Side chains at the interface between a minibinder and a DUF2541 protein

The target is a DUF2541 family protein from Pantoea, and the surface the binder covers is built from beta strands and their neighbouring loops. Isoleucines and aromatic rings give it a hydrophobic character, with positively charged arginine and lysine side chains alongside. The binder is a 64-residue miniprotein, made of helices followed by a short strand.

Target sequence: MLKKIILITSLIGLSAPAFAATQCGPFNLRTDKSGWFSVNGERAKTQKITFSKEKGDYANATVKLLVKNSKAPGMVDMELTNLEGKGLLRAQIVRTSQSQIRIRGLYDCEPAK

Starting binder: SQESVAEFIKEIVAMVEGKDKEEAIKIFRRELEKRSKKFSEDEIKAIKTLFAYYQAMKGVVFEQ

Predicted starting complex, target first:
Amino acid sequence: MLKKIILITSLIGLSAPAFAATQCGPFNLRTDKSGWFSVNGERAKTQKITFSKEKGDYANATVKLLVKNSKAPGMVDMELTNLEGKGLLRAQIVRTSQSQIRIRGLYDCEPAK
Amino acid sequence: SQESVAEFIKEIVAMVEGKDKEEAIKIFRRELEKRSKKFSEDEIKAIKTLFAYYQAMKGVVFEQ
């Protein structure tokens, strides 16, 4: 009596996590395998991601970052807002005193390599 | 004062908008030289730093 062993080779069609990069003016934003952001090669010190639709829907998410500035001294507070896949980055130089002049940038984001 | 530094840098940004990098630097140097006696050494250093941010991060604004 021949046992029919149906070997179902599940090719688990896991899309490898894509390391998406986004260019927002002078800032290149990139994630590692864990989903942690770096900006121009500087790993974010803190990161908070909030989804406006489905959890894990990065096309509709807000990413808040604190990161060392690669372009000039200091730290940068960043807020990347993705809405329907269109990203806008708000950047502000972190002040070390209340008397420091605020330095802010607003950049449209585009997919990058 | 930080107010006079902020006023100066905003004025410079308005003057250099749309200019290439070389022209912008010429305008900045000229205007700073005209007014350097009104600023302390620390204020001049701050002004140069703010202009460097403007040059490096095009599209920035300065606010008090």

All structures here are computed, and the effect of each substitution is inferred from those predictions rather than measured.

At the start, the binder's first helix rests V5 and A6 against target I101. Its third helix lays L50, Y53, A56 and M57 across a patch that includes target F27, K71, I93 and I103. Binder V60 sits in the following loop, and residues 61 to 63 pair with the target strand carrying R102 and R104. Each step changes the best design so far, the incumbent, and is judged against it.

The first step is V61T, in the binder's strand, where valine touches target R104 and shares a backbone hydrogen bond with it. With V61T applied, predicted binding is enhanced, and this variant becomes the incumbent. Threonine keeps the backbone bond but gives up the packing. It has valine's strand-friendly branched shape, and its hydroxyl may be more comfortable near water, though the contacts alone do not explain the gain.

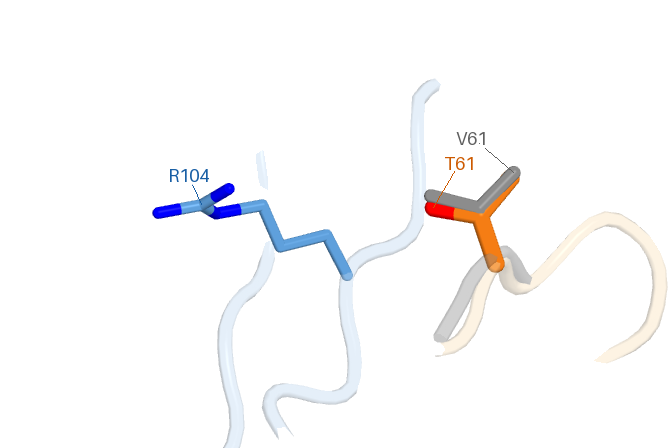
V61T beside target R104, with the old side chain in gray, the new one in orange and the target in blue. Only one of the repeated predictions is pictured each time, with dashes for its possible hydrogen bonds; the discussion ignores those that don't recur across predictions.

Two positions along comes E63R. In the incumbent, the glutamate is hydrogen bonded to target R102, backbone to backbone. After E63R, the binder is predicted to hold on far more loosely than the incumbent does, so glutamate stays. No reliable bound arrangement emerges. A plausible cause is repulsion, since the new positive charge would lie near target R102 and R104.

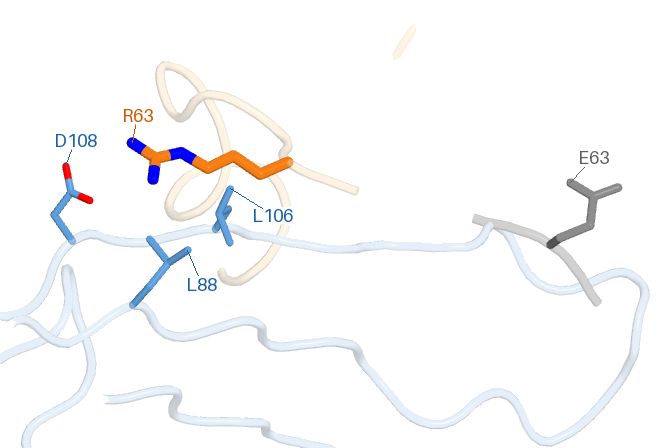
E63R with target L88, L106 and D108, the old binder laid onto the new pose.

A56E puts an acid on the third helix, where alanine lies against target K71. The mutant's computed binding is sharply diminished, and it is set aside. The binder's placement becomes uncertain. Glutamate next to lysine might look like a ready-made salt bridge, but the space may simply be too tight for the longer side chain.

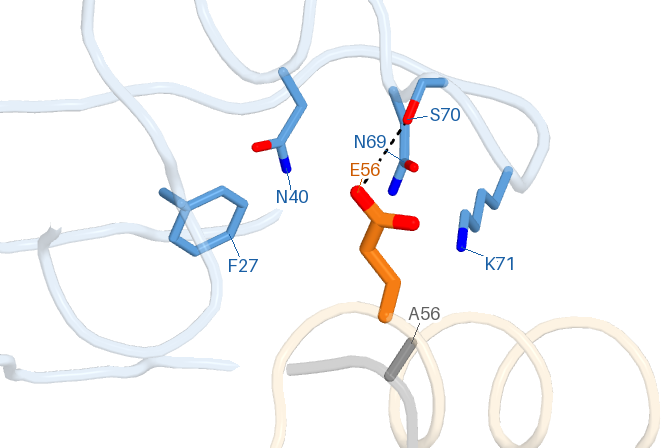
A56E among target F27, N40, N69, S70 and K71.

On the first helix, A6W replaces an alanine that touches target I101. With tryptophan in place, binding is expected to be greatly reduced, and the incumbent stands. The prediction cannot settle on how the proteins meet. The broad, rigid indole ring probably does not fit between the helix and the target loop.

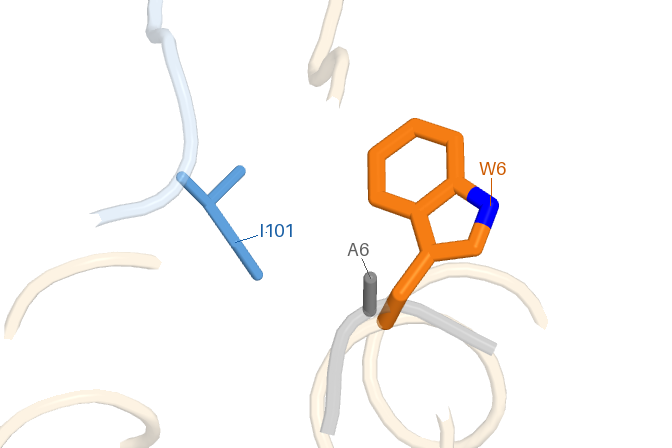
A6W next to target I101.

A6L changes the same alanine, still facing target I101, to leucine. This time the modelled grip is far tighter than the incumbent's, and A6L is carried forward with V61T. Leucine also lies against I101. Elsewhere, binder Q64 gains a hydrogen bond from its backbone to target R102, while binder V5 loses touch with I101. Leucine likely fills space that alanine leaves empty, without the bulk of tryptophan.

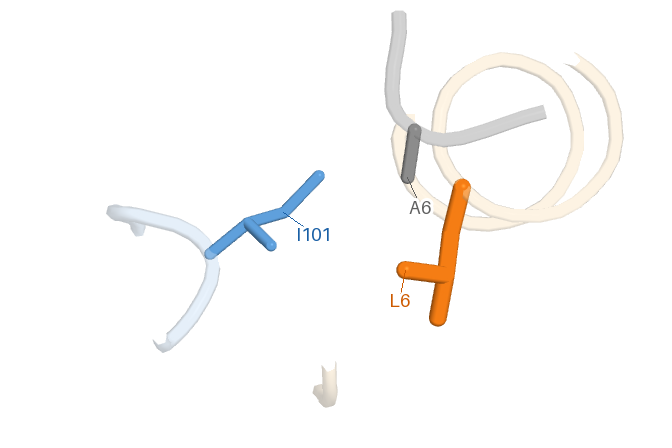
A6L next to target I101.

Back in the strand, F62E exchanges a phenylalanine that rests on target I101 and I103 for glutamate. Predicted binding falls steeply in this mutant, so phenylalanine remains. There is no trustworthy pose to inspect. The likely cost is twofold: the isoleucines lose their hydrophobic cover, and they offer nothing to compensate a charge drawn out of water.

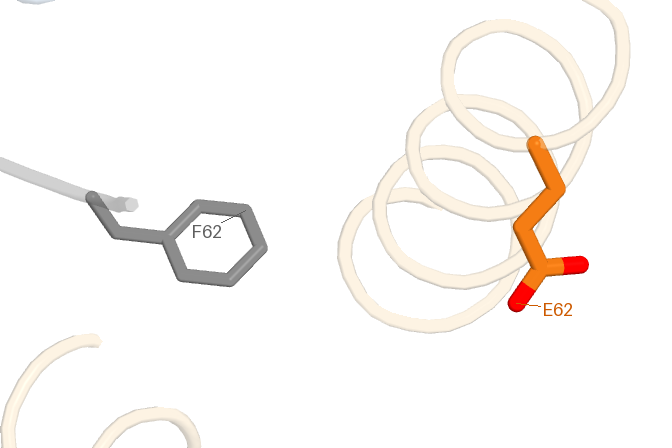
F62E with the old binder laid onto the new pose and no target residue near enough to draw.

E63D shortens the acid at position 63, which in the current incumbent pairs with the backbone of target R102, leans on that residue and forms a salt bridge with target R104. With E63D applied, computed binding is maintained, and the incumbent keeps its place. Aspartate reproduces all of these interactions, suggesting that the flexible arginine can adjust to a shorter partner.

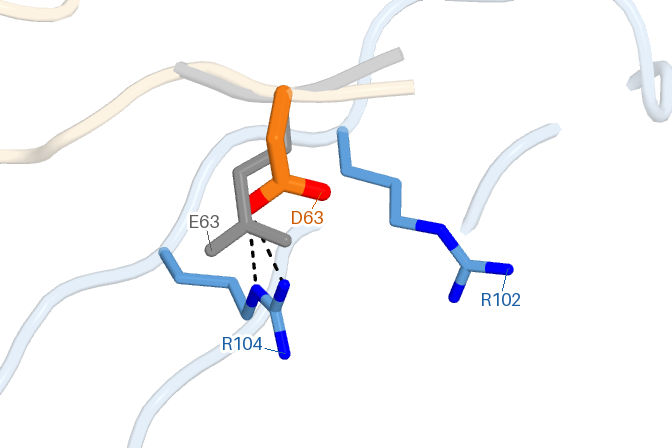
E63D with target R102 and R104.

T61W brings a large ring to the threonine whose contact is a backbone bond with target R104. After T61W, the binder is expected to hold on about as tightly as the incumbent, and threonine is retained. Tryptophan preserves the bond and spreads over target R104, G105 and L106. Valine also made more contact than threonine without any advantage, so side-chain packing seems a poor guide at this position.

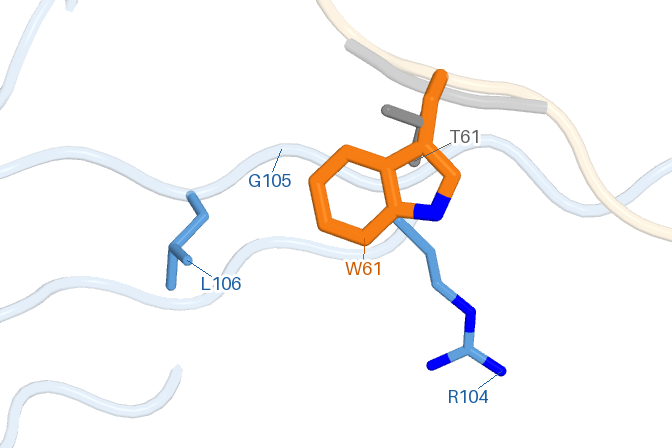
T61W alongside target R104, G105 and L106.

In the binder's loop, V60I adds a carbon to a valine nestled against target I103 and R104. The mutant's predicted binding is diminished, and it is dropped. Isoleucine touches the same residues, and binder V5 regains its contact with target I101, so the contacts give no clear reason. The site may be fitted closely to valine.

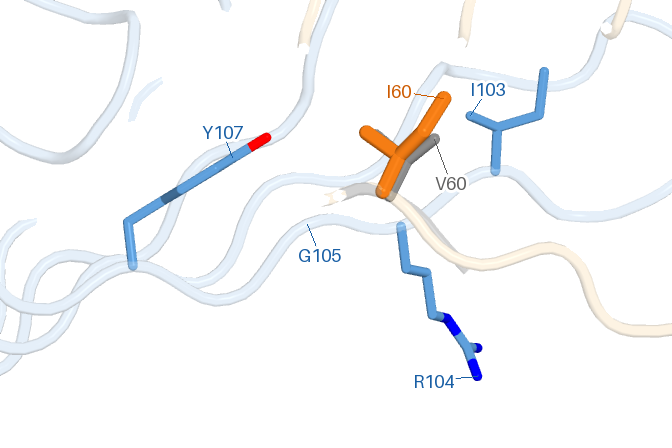
V60I with target I103, R104, G105 and Y107.

E63S removes the charge from the glutamate that pairs with target R102 and forms the salt bridge to R104. With serine there, modelled binding is about unchanged, and the substitution is not adopted. Serine keeps the backbone bond and makes a hydrogen bond to R104, while binder V5 again reaches target I101. The salt bridge appears to be replaceable by a neutral polar contact.

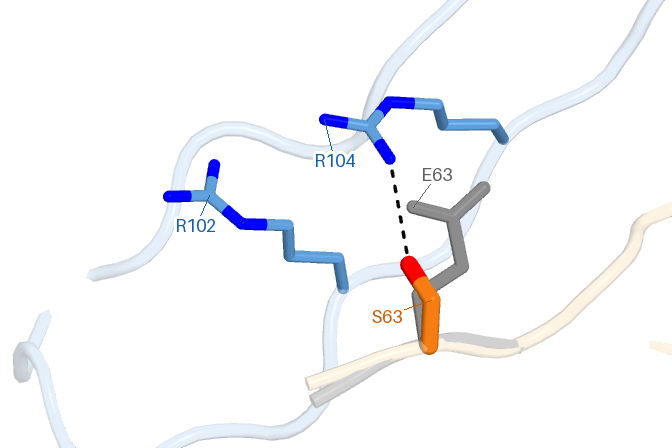
E63S with target R102 and R104.

F8A trims a phenylalanine on the first helix that has no consistent contact with the target. After F8A, the binder is predicted to hold on more tightly, making A6L+F8A+V61T the incumbent. Alanine has no lasting target contact either, and binder Q2 loses a hydrogen bond to the backbone of target S99. Neither observation explains the improvement. Removing the ring might let the helices settle differently, but that is conjecture.

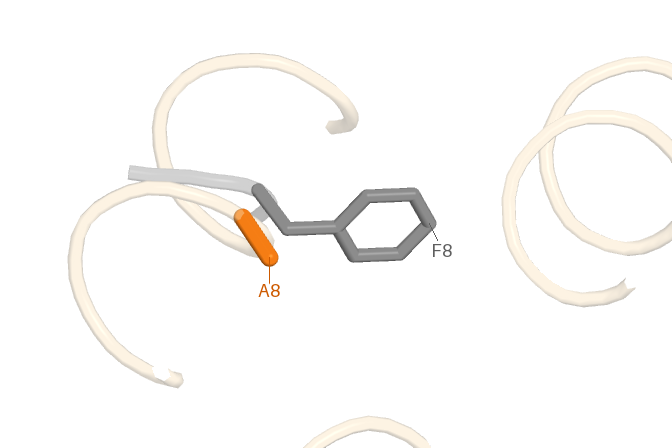
F8A, with no target residue close enough to be shown.

E63P places proline in the strand, where glutamate still bonds to the backbone of target R102 and pairs its charge with R104. Computed binding is greatly diminished, and the mutant is discarded. It has no dependable docked position. Proline lacks an amide hydrogen and restricts the backbone, so it probably disrupts the strand pairing that both aspartate and serine preserve.

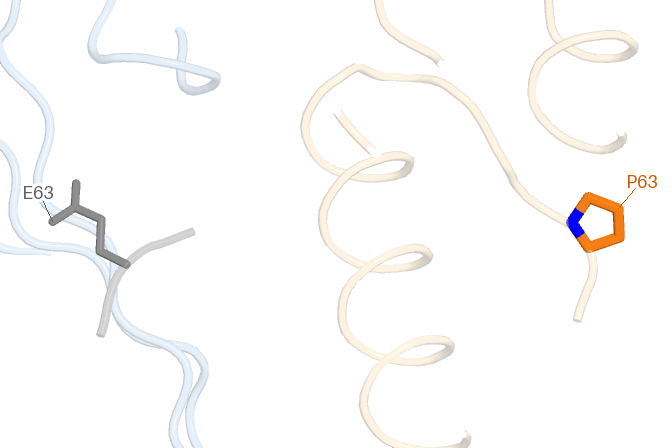
E63P with the old binder overlaid on the new pose and no target residue within drawing range.

V60Q makes the loop valine, beside target I103 and R104, longer and polar. With V60Q applied, predicted binding is much reduced, and valine stays. The complex is too uncertain for its contacts to be read. Glutamine presumably needs more room, and its amide is a poor match for the hydrocarbon side chain of I103.

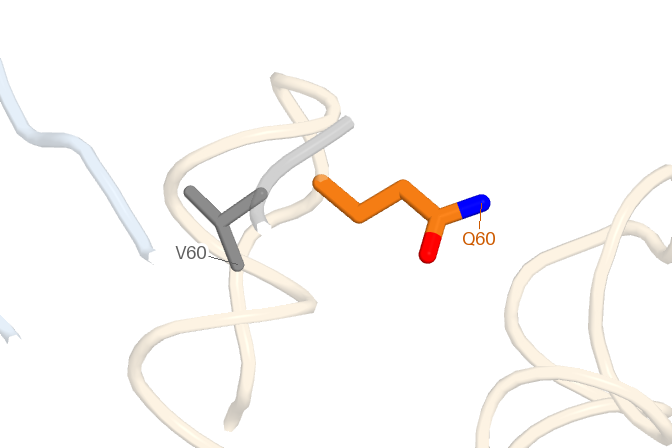
V60Q with the old binder laid onto the new pose and no target residue near enough to draw.

On the third helix, M57F replaces a methionine that lies against target F27 and I93 and hydrogen bonds through its backbone to target Y107. The binder's expected hold is far looser than the incumbent's, so methionine is kept. Phenylalanine still meets F27, but touches target P26, N69 and K71 in place of I93 and Y107. The stiff ring apparently cannot follow the path of the flexible methionine, even though both are hydrophobic.

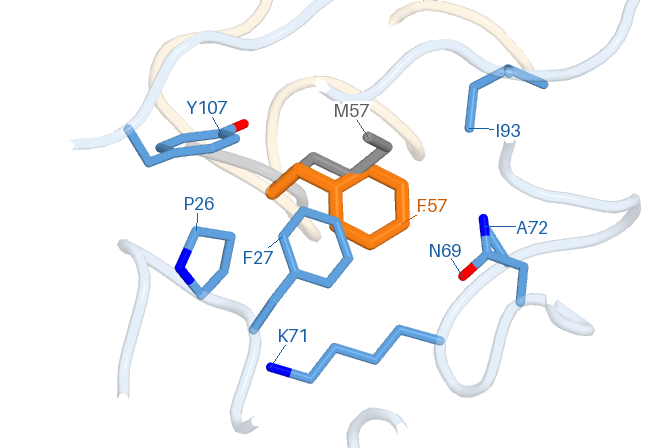
M57F among target P26, F27, N69, K71, A72, I93 and Y107.

V60A shrinks the valine that contacts target I103 and R104. This mutant's modelled binding is severely weakened, and the incumbent is unchanged. Alanine only grazes target I103, R104, G105 and Y107. Binder M57 picks up contacts with target A91 and R104, but binder Q64 loses its bond to target R102. Alanine probably underfills the site, which together with isoleucine and glutamine suggests a narrow preference for valine's size and shape.

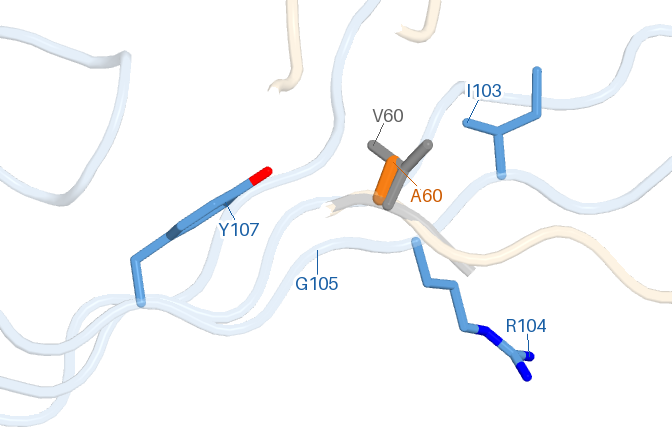
V60A with target I103, R104, G105 and Y107.

L50K swaps in lysine for a third-helix leucine that covers target I101 and I103. With L50K applied, binding is predicted to drop heavily, and leucine remains. The binder finds no convincing position on the target. As with F62E, a charge has replaced a hydrophobic partner of these isoleucines, so the patch seems to reject either sign.

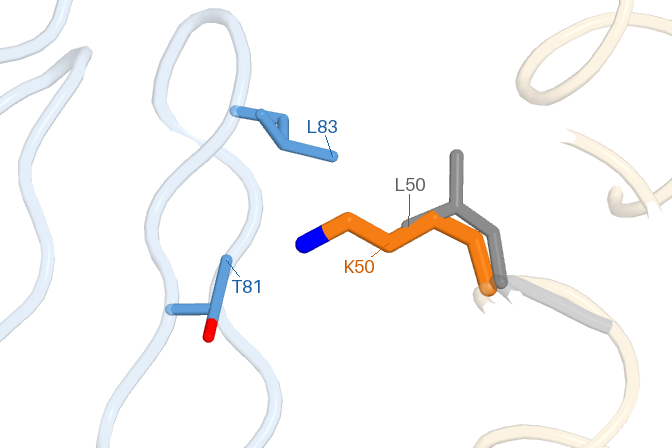
L50K with target T81 and L83, the old binder laid onto the new pose.

A56F puts an aromatic ring where alanine meets target K71. After A56F, the computed hold is far looser than the incumbent's, and alanine stays. Phenylalanine keeps the K71 contact and also reaches target P26 and F27. Since both a charged and a hydrophobic replacement fare badly, size is the likely problem: a larger side chain may keep the helix from seating closely.

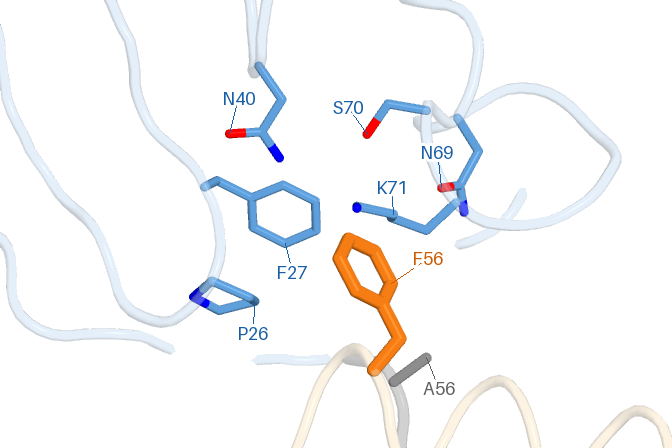
A56F among target P26, F27, N40, N69, S70 and K71.

The best design of the series is A6L+F8A+V61T. Its interface is predicted with confidence, and its computed binding ranks far above that of the starting binder.

Final binder: SQESVLEAIKEIVAMVEGKDKEEAIKIFRRELEKRSKKFSEDEIKAIKTLFAYYQAMKGVTFEQ

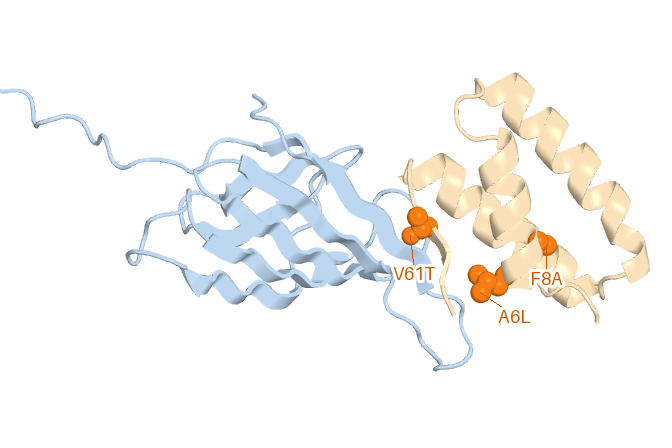
The whole final complex, with the target in pale blue, the binder in pale orange and the side chains of A6L+F8A+V61T as orange spheres.

For this target, the predictions favor well-fitted hydrophobic cover over I101 and I103. On the binder, that means leucine at position 6 rather than alanine or tryptophan, leucine at 50 and phenylalanine at 62 with no charge at either, and valine at 60, where smaller, larger and polar replacements all rank lower. Along the third helix they favor a small alanine at 56 and a flexible methionine at 57. Binder Y53 also contacts target A72, P73, I93 and I103, but its importance is untested.

In the binder's strand, the predictions favor intact backbone pairing with target R102 and R104, with more freedom in the side chains. Threonine or tryptophan serves at 61, and glutamate, aspartate or serine at 63, where arginine and proline are to be avoided. Away from the contacts, alanine is preferred to phenylalanine at 8, for unclear reasons. Added bulk is favored only where there seems to be room for it, since touching more of the target does not by itself improve predicted binding.